# Problems in Binder Design: A Two-Helix Minibinder Against a TrmB Family Regulator

The target is a TrmB family transcriptional regulator from Halobacteria; the sequence shown may be one domain of it.

Target sequence: MTVLGELGLSSYEEKVYRTLLVTGSVTAAELSDTSGVPKGRIYDVVNGLEARNLIWRQSSDPNRYAAVQPESVVD

Starting binder, the first parent sequence: SLEDKILIAKLKEARSILVGIAQSILKKFAKSKSKKERKELSNAFNSVMDVYLIVVSKLIETKLEVQAEENN

Predicted complex (target, then binder):
């Protein structure tokens, strides 16, 4: 059991957040390809992570997403 | 303490290496068409990220200890 699972994240939400921690800012299509989360589920997953304040949406065309880094709290 | 500041530098180095490994695994995963290979890469990614999160957790802990020392 991971710490992220203890926070109530779904399996897909964990996959996406872990992926974003190391990719930097990426589009939903890039995120689907690299995380393995299906394209039909990717927006629901990022919306859930955004609602939890674990990721940022960057308004652009297409939109990009980036993880809130855990270590940024102290710096 | 100086020991804590040295540990912080080493943890940042470890974090950087783990990010590189994780990125390489994700790149191979995105290109792979083999169900077996994708499963193996997914397992490897999860293991690397487990270690990454431990390193980051210790990094945060150590930085907070240094801050407490400097604020006193």

Every structure and every effect on binding described here is computed from models, not measured, and should be read as a prediction.

1. The first mutant combines Arg15Glu, in helix 1 of the binder, with Lys63Asp, in helix 2. In the parent sequence, Arg15 forms a salt bridge with target Glu71, while Lys63 forms one with target Asp75 and also packs against target Val74. What happens when both positive charges become negative?

Result: The pair is predicted to be strongly deleterious, and the parent sequence is kept. The model no longer places the binder with confidence, so there are no new contacts to read. A likely reason is charge: both new side chains would face acidic target residues that repel them. The two contributions cannot be separated.

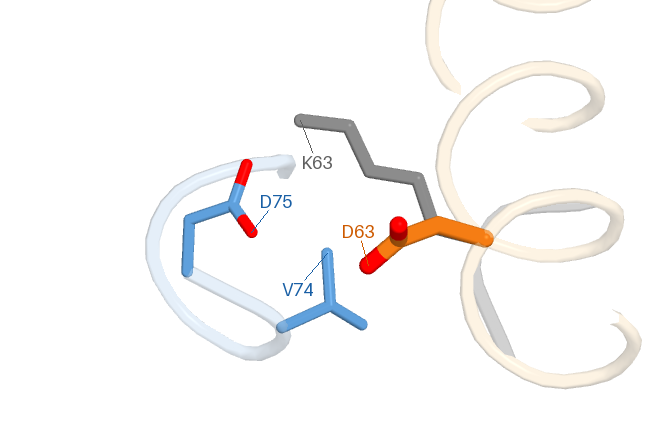
Binder mutation Lys63Asp laid onto the parent's pose, with the old side chain in gray, the new one in orange, and target residues Val74 and Asp75 in blue. These views use one predicted model apiece and draw its polar contacts as dashes; only those that persist from model to model count as bonds in the text.

2. The next mutant carries Asn46Tyr and Met49Asp, both in helix 2. Asn46 makes a hydrogen bond to target Arg18 through its backbone, and Met49 packs against target Arg18, Leu21 and Val22. Can this stretch of the helix accept an aromatic ring and a negative charge?

Result: The modelled interface deteriorates badly, and the parent sequence stands. No reliable placement remains from which to read contacts. Asp49 probably suits the greasy side chains of Leu21 and Val22 poorly, being charged where methionine is not. What Tyr46 contributes is unknown.

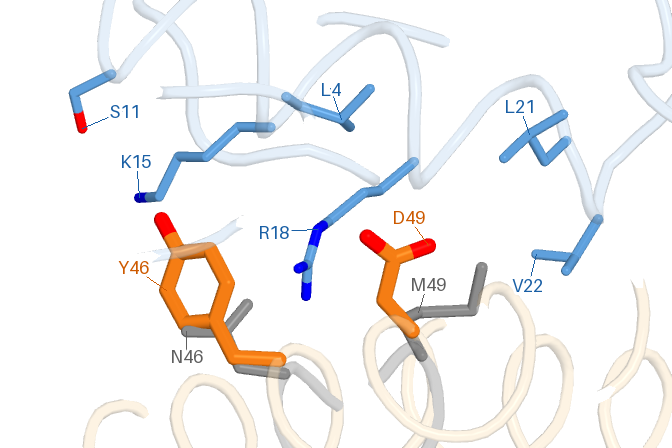
Binder mutations Asn46Tyr and Met49Asp laid onto the parent's pose, near target residues Arg18, Leu21 and Val22.

3. Here Arg15Trp and Phe29Gly are made together in helix 1. Arg15 holds its salt bridge with target Glu71; Phe29, further along the helix, packs against target Thr34 and Gly36. One mutation swaps charge for an aromatic ring, and the other removes a ring altogether. What is the effect?

Result: This mutant is predicted to be strongly deleterious, so the parent sequence carries on. Its position on the target is too uncertain to give contacts. Tryptophan cannot replace the lost positive charge, and glycine has no side chain to cover Thr34 and Gly36; either loss, or both, may be responsible.

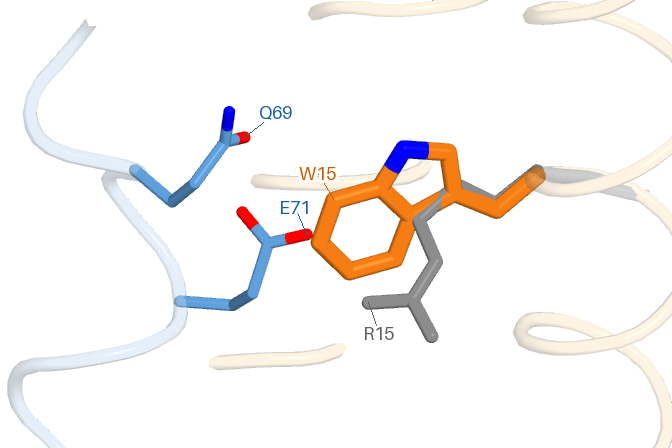
Binder mutation Arg15Trp laid onto the parent's pose, with target residues Gln69 and Glu71.

4. This mutant pairs Leu26Trp in helix 1 with Tyr52Met in helix 2. Leu26 packs against target Thr19, and Tyr52 packs against target Leu21. Both new residues are largely hydrophobic, but their sizes and shapes differ from the originals. Is hydrophobicity enough?

Result: Apparently not for this pair, which is predicted to be strongly deleterious. The parent sequence remains in place. The model loses a dependable pose, so the fault cannot be assigned; tryptophan's bulk at position 26 is one possible cause.

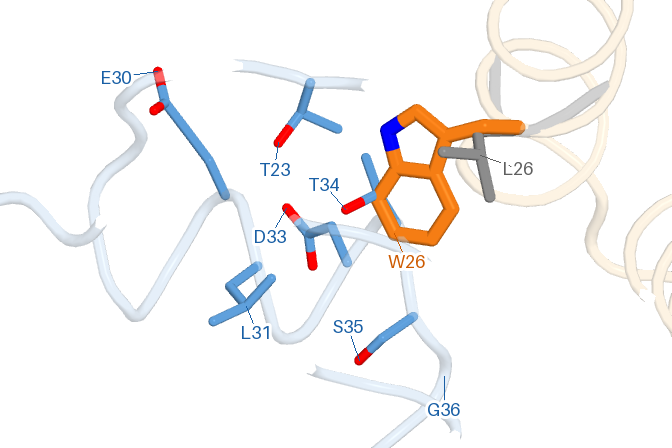
Binder mutation Leu26Trp laid onto the parent's pose, with nearby target residues including Thr23, Asp33 and Thr34.

5. Now consider two conservative changes, Leu26Ile in helix 1 and Asp50Glu in helix 2. Leu26 packs against target Thr19, and Asp50 forms a salt bridge with target Arg18. Isoleucine has the same number of atoms as leucine, and glutamate keeps aspartate's charge on a longer side chain. Does the interface tolerate them?

Result: Despite the modest chemistry, the modelled interface deteriorates sharply, and the parent sequence is retained. Since the binder is no longer placed with confidence, the contacts offer no explanation. Charge alone cannot account for the result, because Asp50Glu preserves it.

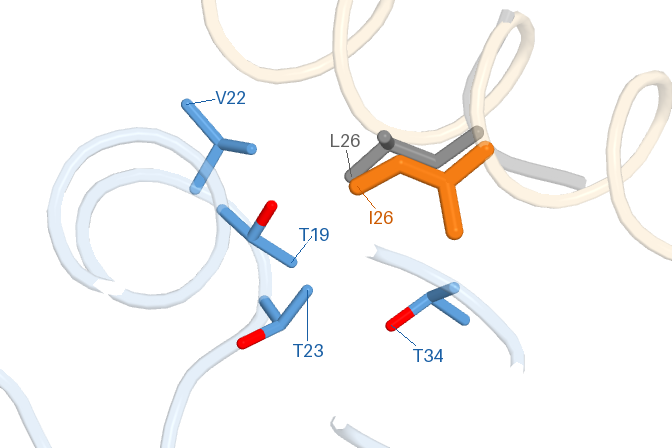
Binder mutation Leu26Ile laid onto the parent's pose, with target residues Thr19, Val22, Thr23 and Thr34.

6. The mutations are Ala30Thr in helix 1 and Tyr52Phe in helix 2. Ala30 packs against target Thr34, and Tyr52 against target Leu21. Threonine adds bulk and a hydroxyl group; phenylalanine keeps the ring but drops a hydroxyl. What does the mutant do?

Result: It is predicted to be strongly deleterious, leaving the parent sequence unchanged. Again the pose cannot be trusted, and no contacts survive to show why. Neither the added group at 30 nor the missing hydroxyl at 52 can be singled out.

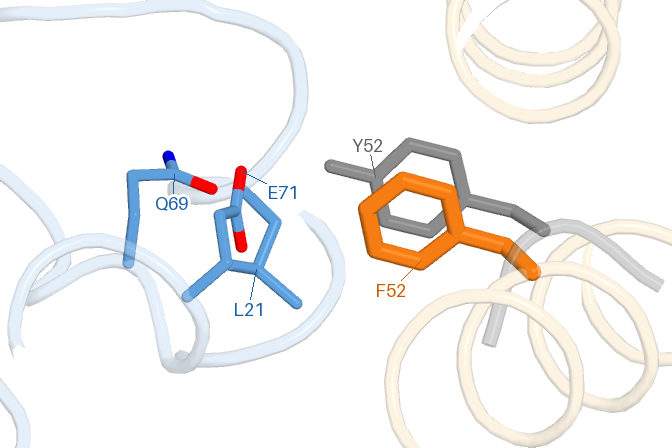
Binder mutation Tyr52Phe, with target residues Leu21, Gln69 and Glu71.

7. Two helix 2 positions change next: Tyr52Val and Val56Ile. Tyr52 packs against target Leu21, and Val56 packs against target Pro70 and Glu71. One side chain loses its ring, while the other grows slightly. How does the interface respond?

Result: The modelled interface collapses into an uncertain placement, a strongly deleterious prediction, and the parent sequence is not replaced. Valine offers less surface than tyrosine for covering Leu21, which may matter, but the added bulk at position 56 is an equally open suspect.

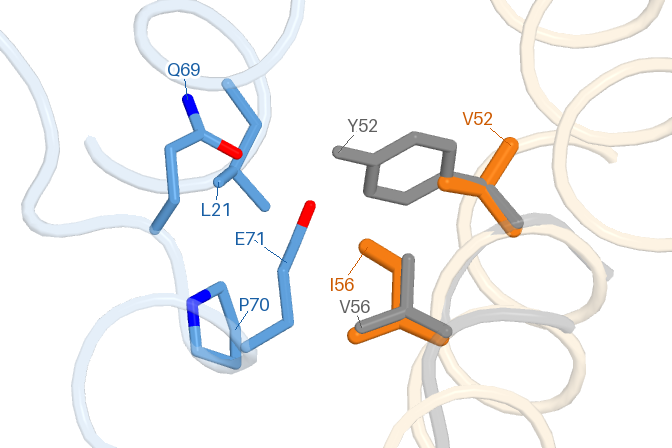
Binder mutations Tyr52Val and Val56Ile, with target residues Leu21, Gln69, Pro70 and Glu71.

8. This mutant combines Ala30Ser in helix 1 with Asn46Asp in helix 2. Ala30 packs against target Thr34. Asn46 makes its backbone hydrogen bond to target Arg18, with no steady contact recorded for its side chain. What do a small hydroxyl group and a new negative charge bring?

Result: The pair is predicted to be strongly beneficial and becomes the new parent sequence. Asp46 keeps the backbone hydrogen bond and adds salt bridges with target Lys15 and Arg18, while Ser30 makes only light contact with target Asp33 and Thr34. The likely reason is the negative charge placed beside two basic residues, though Ala30Ser is not tested separately.

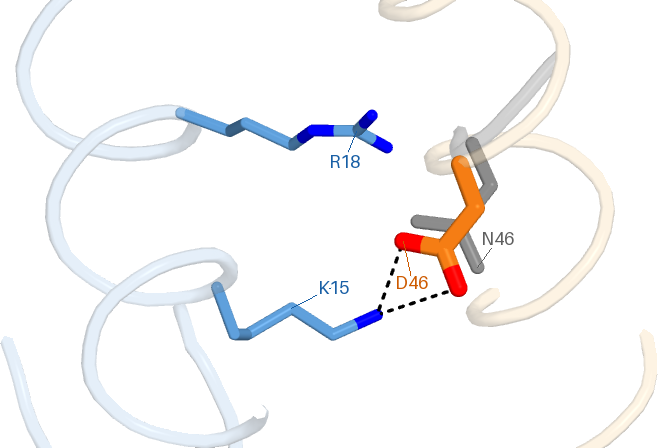
Binder mutation Asn46Asp, with target residues Lys15 and Arg18.

9. With Ser30 and Asp46 now in the parent sequence, Phe29Trp in helix 1 is combined with Val56Ala in helix 2. Phe29 packs against target Thr34 and Gly36; Val56 packs against target Pro70 and Glu71. Can a larger ring at one site offset a smaller side chain at the other?

Result: No: the mutant is predicted to be strongly deleterious, and the parent sequence stays. No trustworthy pose is available. Tryptophan may be too large for the space phenylalanine fills, and alanine covers less surface than valine, but the pairing hides which matters.

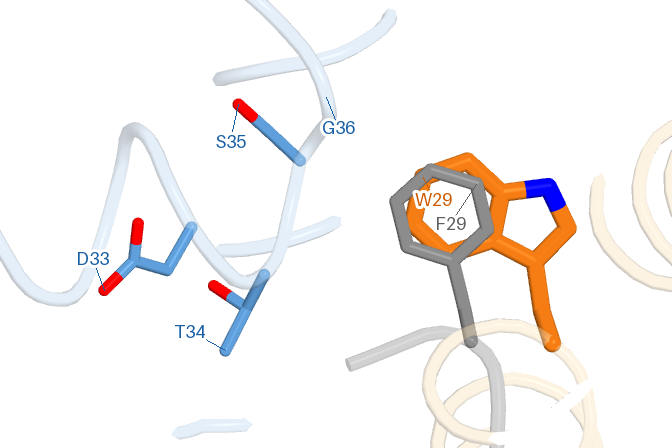
Binder mutation Phe29Trp, with target residues Asp33, Thr34, Ser35 and Gly36.

10. Phe29Ser in helix 1 is joined by Asp46Leu in helix 2. Phe29 packs against target Thr34 and Gly36. Asp46 forms salt bridges with target Lys15 and Arg18, alongside its backbone hydrogen bond to Arg18. What follows when the ring and the charge both go?

Result: The modelled interface deteriorates severely, and the parent sequence holds. The binder cannot be positioned confidently. Leucine cannot form a salt bridge with either basic residue, and serine is much smaller than phenylalanine; both losses plausibly contribute.

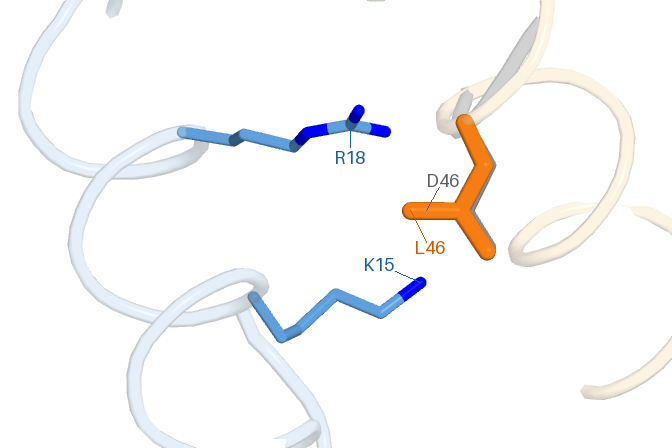
Binder mutation Asp46Leu laid onto the parent's pose, with target residues Lys15 and Arg18.

11. The mutations are Ser30Arg in helix 1 and Gln67Ile near the end of helix 2. Ser30 lightly touches target Asp33 and Thr34, and Gln67 has only slight contact with target Val74. Does a long, positively charged side chain near Asp33 help?

Result: The mutant is predicted to be deleterious, though less drastically than many others, and the parent sequence is kept. Arg30 packs against Thr34 but forms no recorded salt bridge with Asp33, while Ile67 has no steady contact. Elsewhere, binder Leu26 gains packing on target Thr34 and binder Phe45 loses packing on target Thr19. These mixed changes do not clearly explain the outcome.

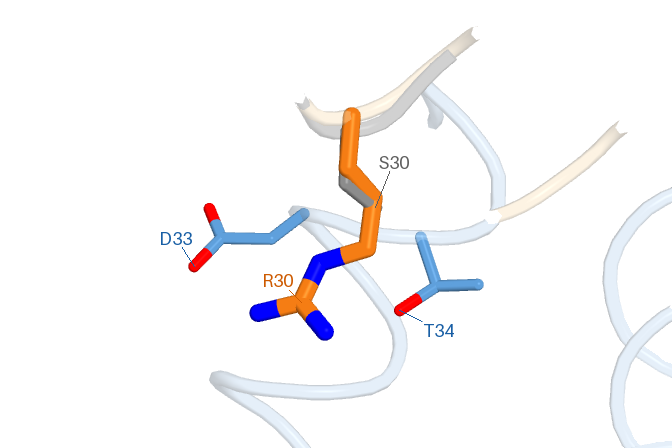
Binder mutation Ser30Arg, with target residues Asp33 and Thr34.

12. Ala9Pro in helix 1 and Ile54Ala in helix 2 both fall at positions without steady target contact. Proline usually fits poorly inside a helix, and alanine is much smaller than isoleucine. Can mutations away from the interface matter?

Result: The pair is predicted to be beneficial, and it defines a new parent sequence. Neither new residue touches the target steadily, but binder Phe45 gains packing on target Val22. Any effect is therefore probably indirect; the contacts do not show how it arises or which mutation is responsible.

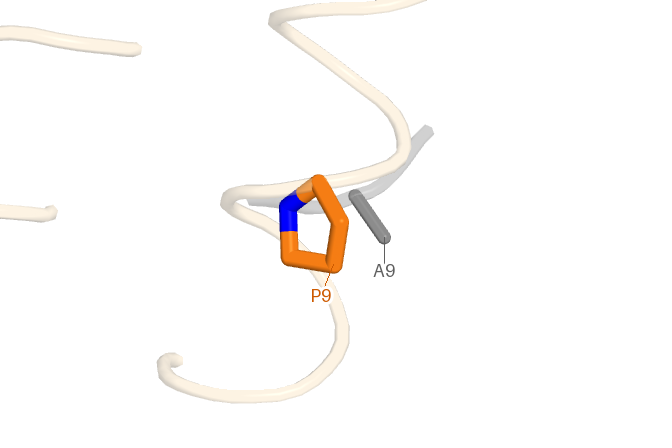
Binder mutation Ala9Pro, with no target residue close enough to be drawn.

13. Starting from this updated parent sequence, the next mutant has Ala22Val and Leu26Gln in helix 1. Ala22 packs against target Val22, while Leu26 now makes only light contact with target Thr19, Val22, Thr23 and Thr34. Is there room for a bulkier residue and a polar one?

Result: The prediction is strongly deleterious, with no dependable pose, and the parent sequence is unchanged. Extra bulk at position 22 and added polarity at position 26 are both possible causes, and nothing here separates them.

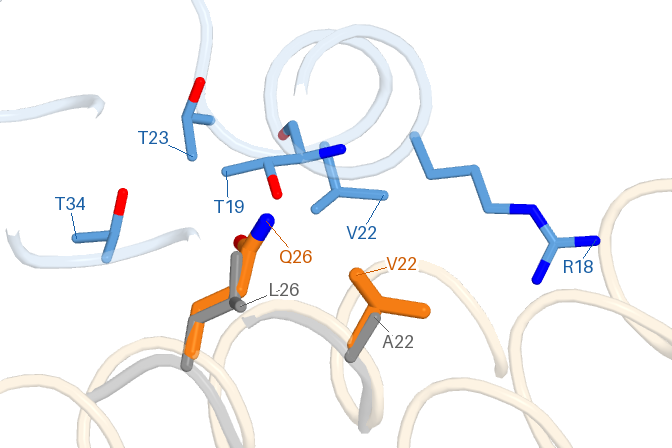
Binder mutations Ala22Val and Leu26Gln laid onto the parent's pose, with nearby target residues including Thr19, Val22 and Thr34.

14. Two mutations near the end of helix 2 come together: Lys63His and Gln67Trp. Lys63 packs against target Val74 and forms a salt bridge with target Asp75; Gln67 only grazes Val74. What do two new rings do here?

Result: The modelled interface deteriorates plainly, so the parent sequence remains. His63 still packs against Val74 but loses the salt bridge, Trp67 finds no steady contact, and binder Leu64 gives up its packing on Val74. The lost hydrophobic contact may contribute, but its cause is not isolated.

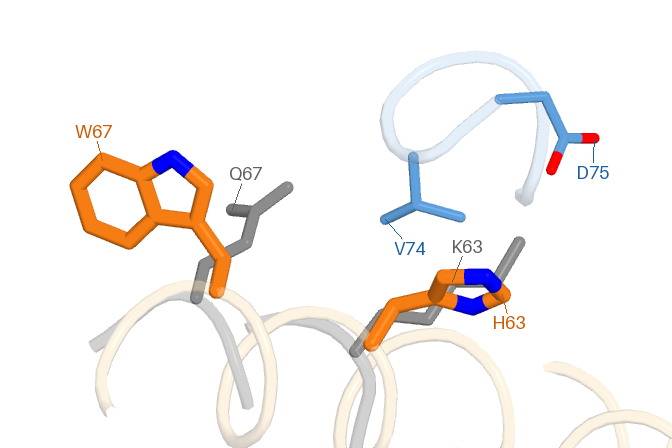
Binder mutations Lys63His and Gln67Trp, with target residues Val74 and Asp75.

15. Gln23Arg in helix 1 is paired with Ser42Asp in helix 2. The side chain of Gln23 hydrogen-bonds to the backbone of target Val22 and packs against that residue; Ser42 hydrogen-bonds to target Lys15. Does more charge strengthen these contacts?

Result: Asp42 does gain a salt bridge with Lys15, yet the mutant is predicted to be strongly deleterious, and the parent sequence stays. Arg23 keeps the hydrogen bond but loses the packing. Further away, binder Phe29 loses target Thr34, Val56 loses Glu71, and Lys63 loses its salt bridge with Asp75. One new salt bridge probably cannot repay such widespread losses, whose origin is unclear.

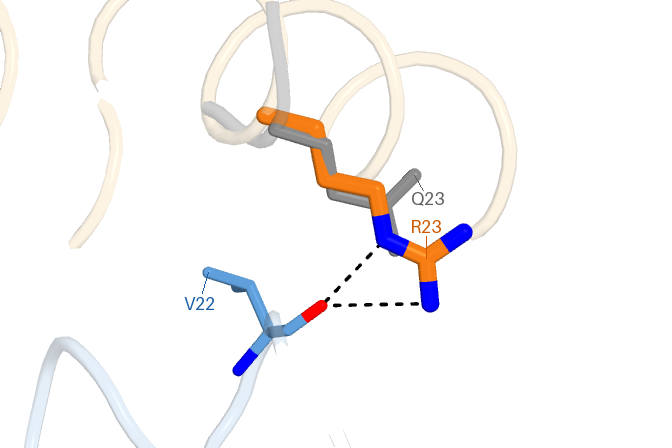
Binder mutation Gln23Arg, with target residue Val22.

16. Glu61Gln and Lys63Ala both lie in helix 2. Glu61 has no steady target contact, whereas Lys63 packs against target Val74 and forms a salt bridge with target Asp75. How much does the interface depend on that charge?

Result: The mutant is predicted to be neutral, so the parent sequence is not replaced. Ala63 still packs against Val74, but the salt bridge is gone. That bridge may add little overall, unless Glu61Gln masks its loss.

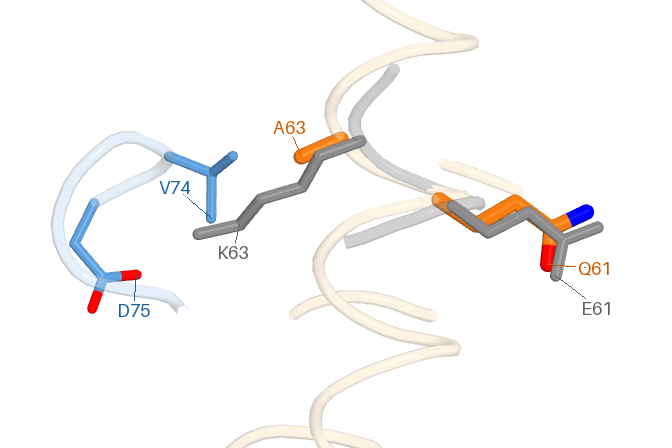
Binder mutations Glu61Gln and Lys63Ala, with target residues Val74 and Asp75.

The overall best design is the parent sequence established in problem 12. It carries Ala9Pro, Ala30Ser, Asn46Asp and Ile54Ala, and is predicted to be far better than the starting binder.

Final binder sequence: SLEDKILIPKLKEARSILVGIAQSILKKFSKSKSKKERKELSNAFDSVMDVYLAVVSKLIETKLEVQAEENN

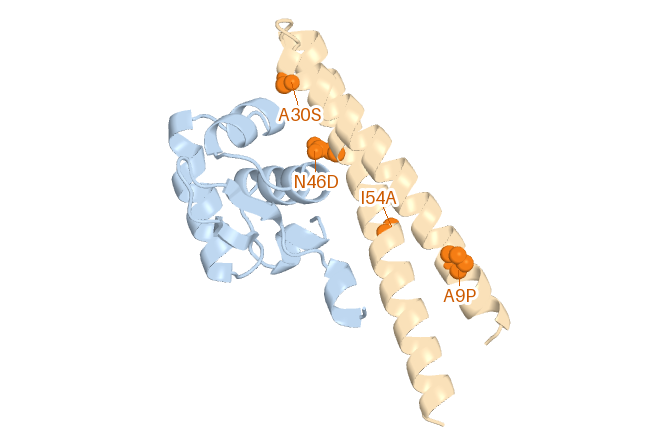
The whole final complex, with the target in pale blue, the binder in pale orange, and the side chains that differ from the start as orange spheres.

**What this target wants from a binder**

The predictions favor negative charge facing target Lys15 and Arg18. Asp46 and Asp50 supply it in the final model, and Ser42 adds a hydrogen bond to Lys15. At position 46, aspartate appears in a strongly beneficial pair, while tyrosine and leucine appear in strongly deleterious ones. Near target Glu71, positive Arg15 is favored; glutamate and tryptophan both fare badly there, though always with a partner mutation.

Between these charges, the modelled interface relies on hydrophobic side chains of particular sizes: Val19, Ala22, Phe45 and Met49 around target Val22, Tyr52 on Leu21, Phe29 on Thr34 and Gly36, and Val56, Ile60 and Leu64 toward Pro70 and Val74. Every replacement tried at positions 26, 29, 52 and 56 belongs to a strongly deleterious pair, so keeping the original residues is the safer choice, even though no single mutation is proven responsible.

Position 63 is more forgiving: alanine comes through in a neutral pair, histidine in a deleterious one, and aspartate, facing Asp75, in a strongly deleterious one. At position 30, small serine is compatible with improvement, while threonine and arginine appear in losing pairs. The predictions advise against like charges facing each other, polar or oversized replacements in the packed surface, and trading established packing for one extra salt bridge. They also suggest that positions away from the target, such as 9 and 54, deserve attention.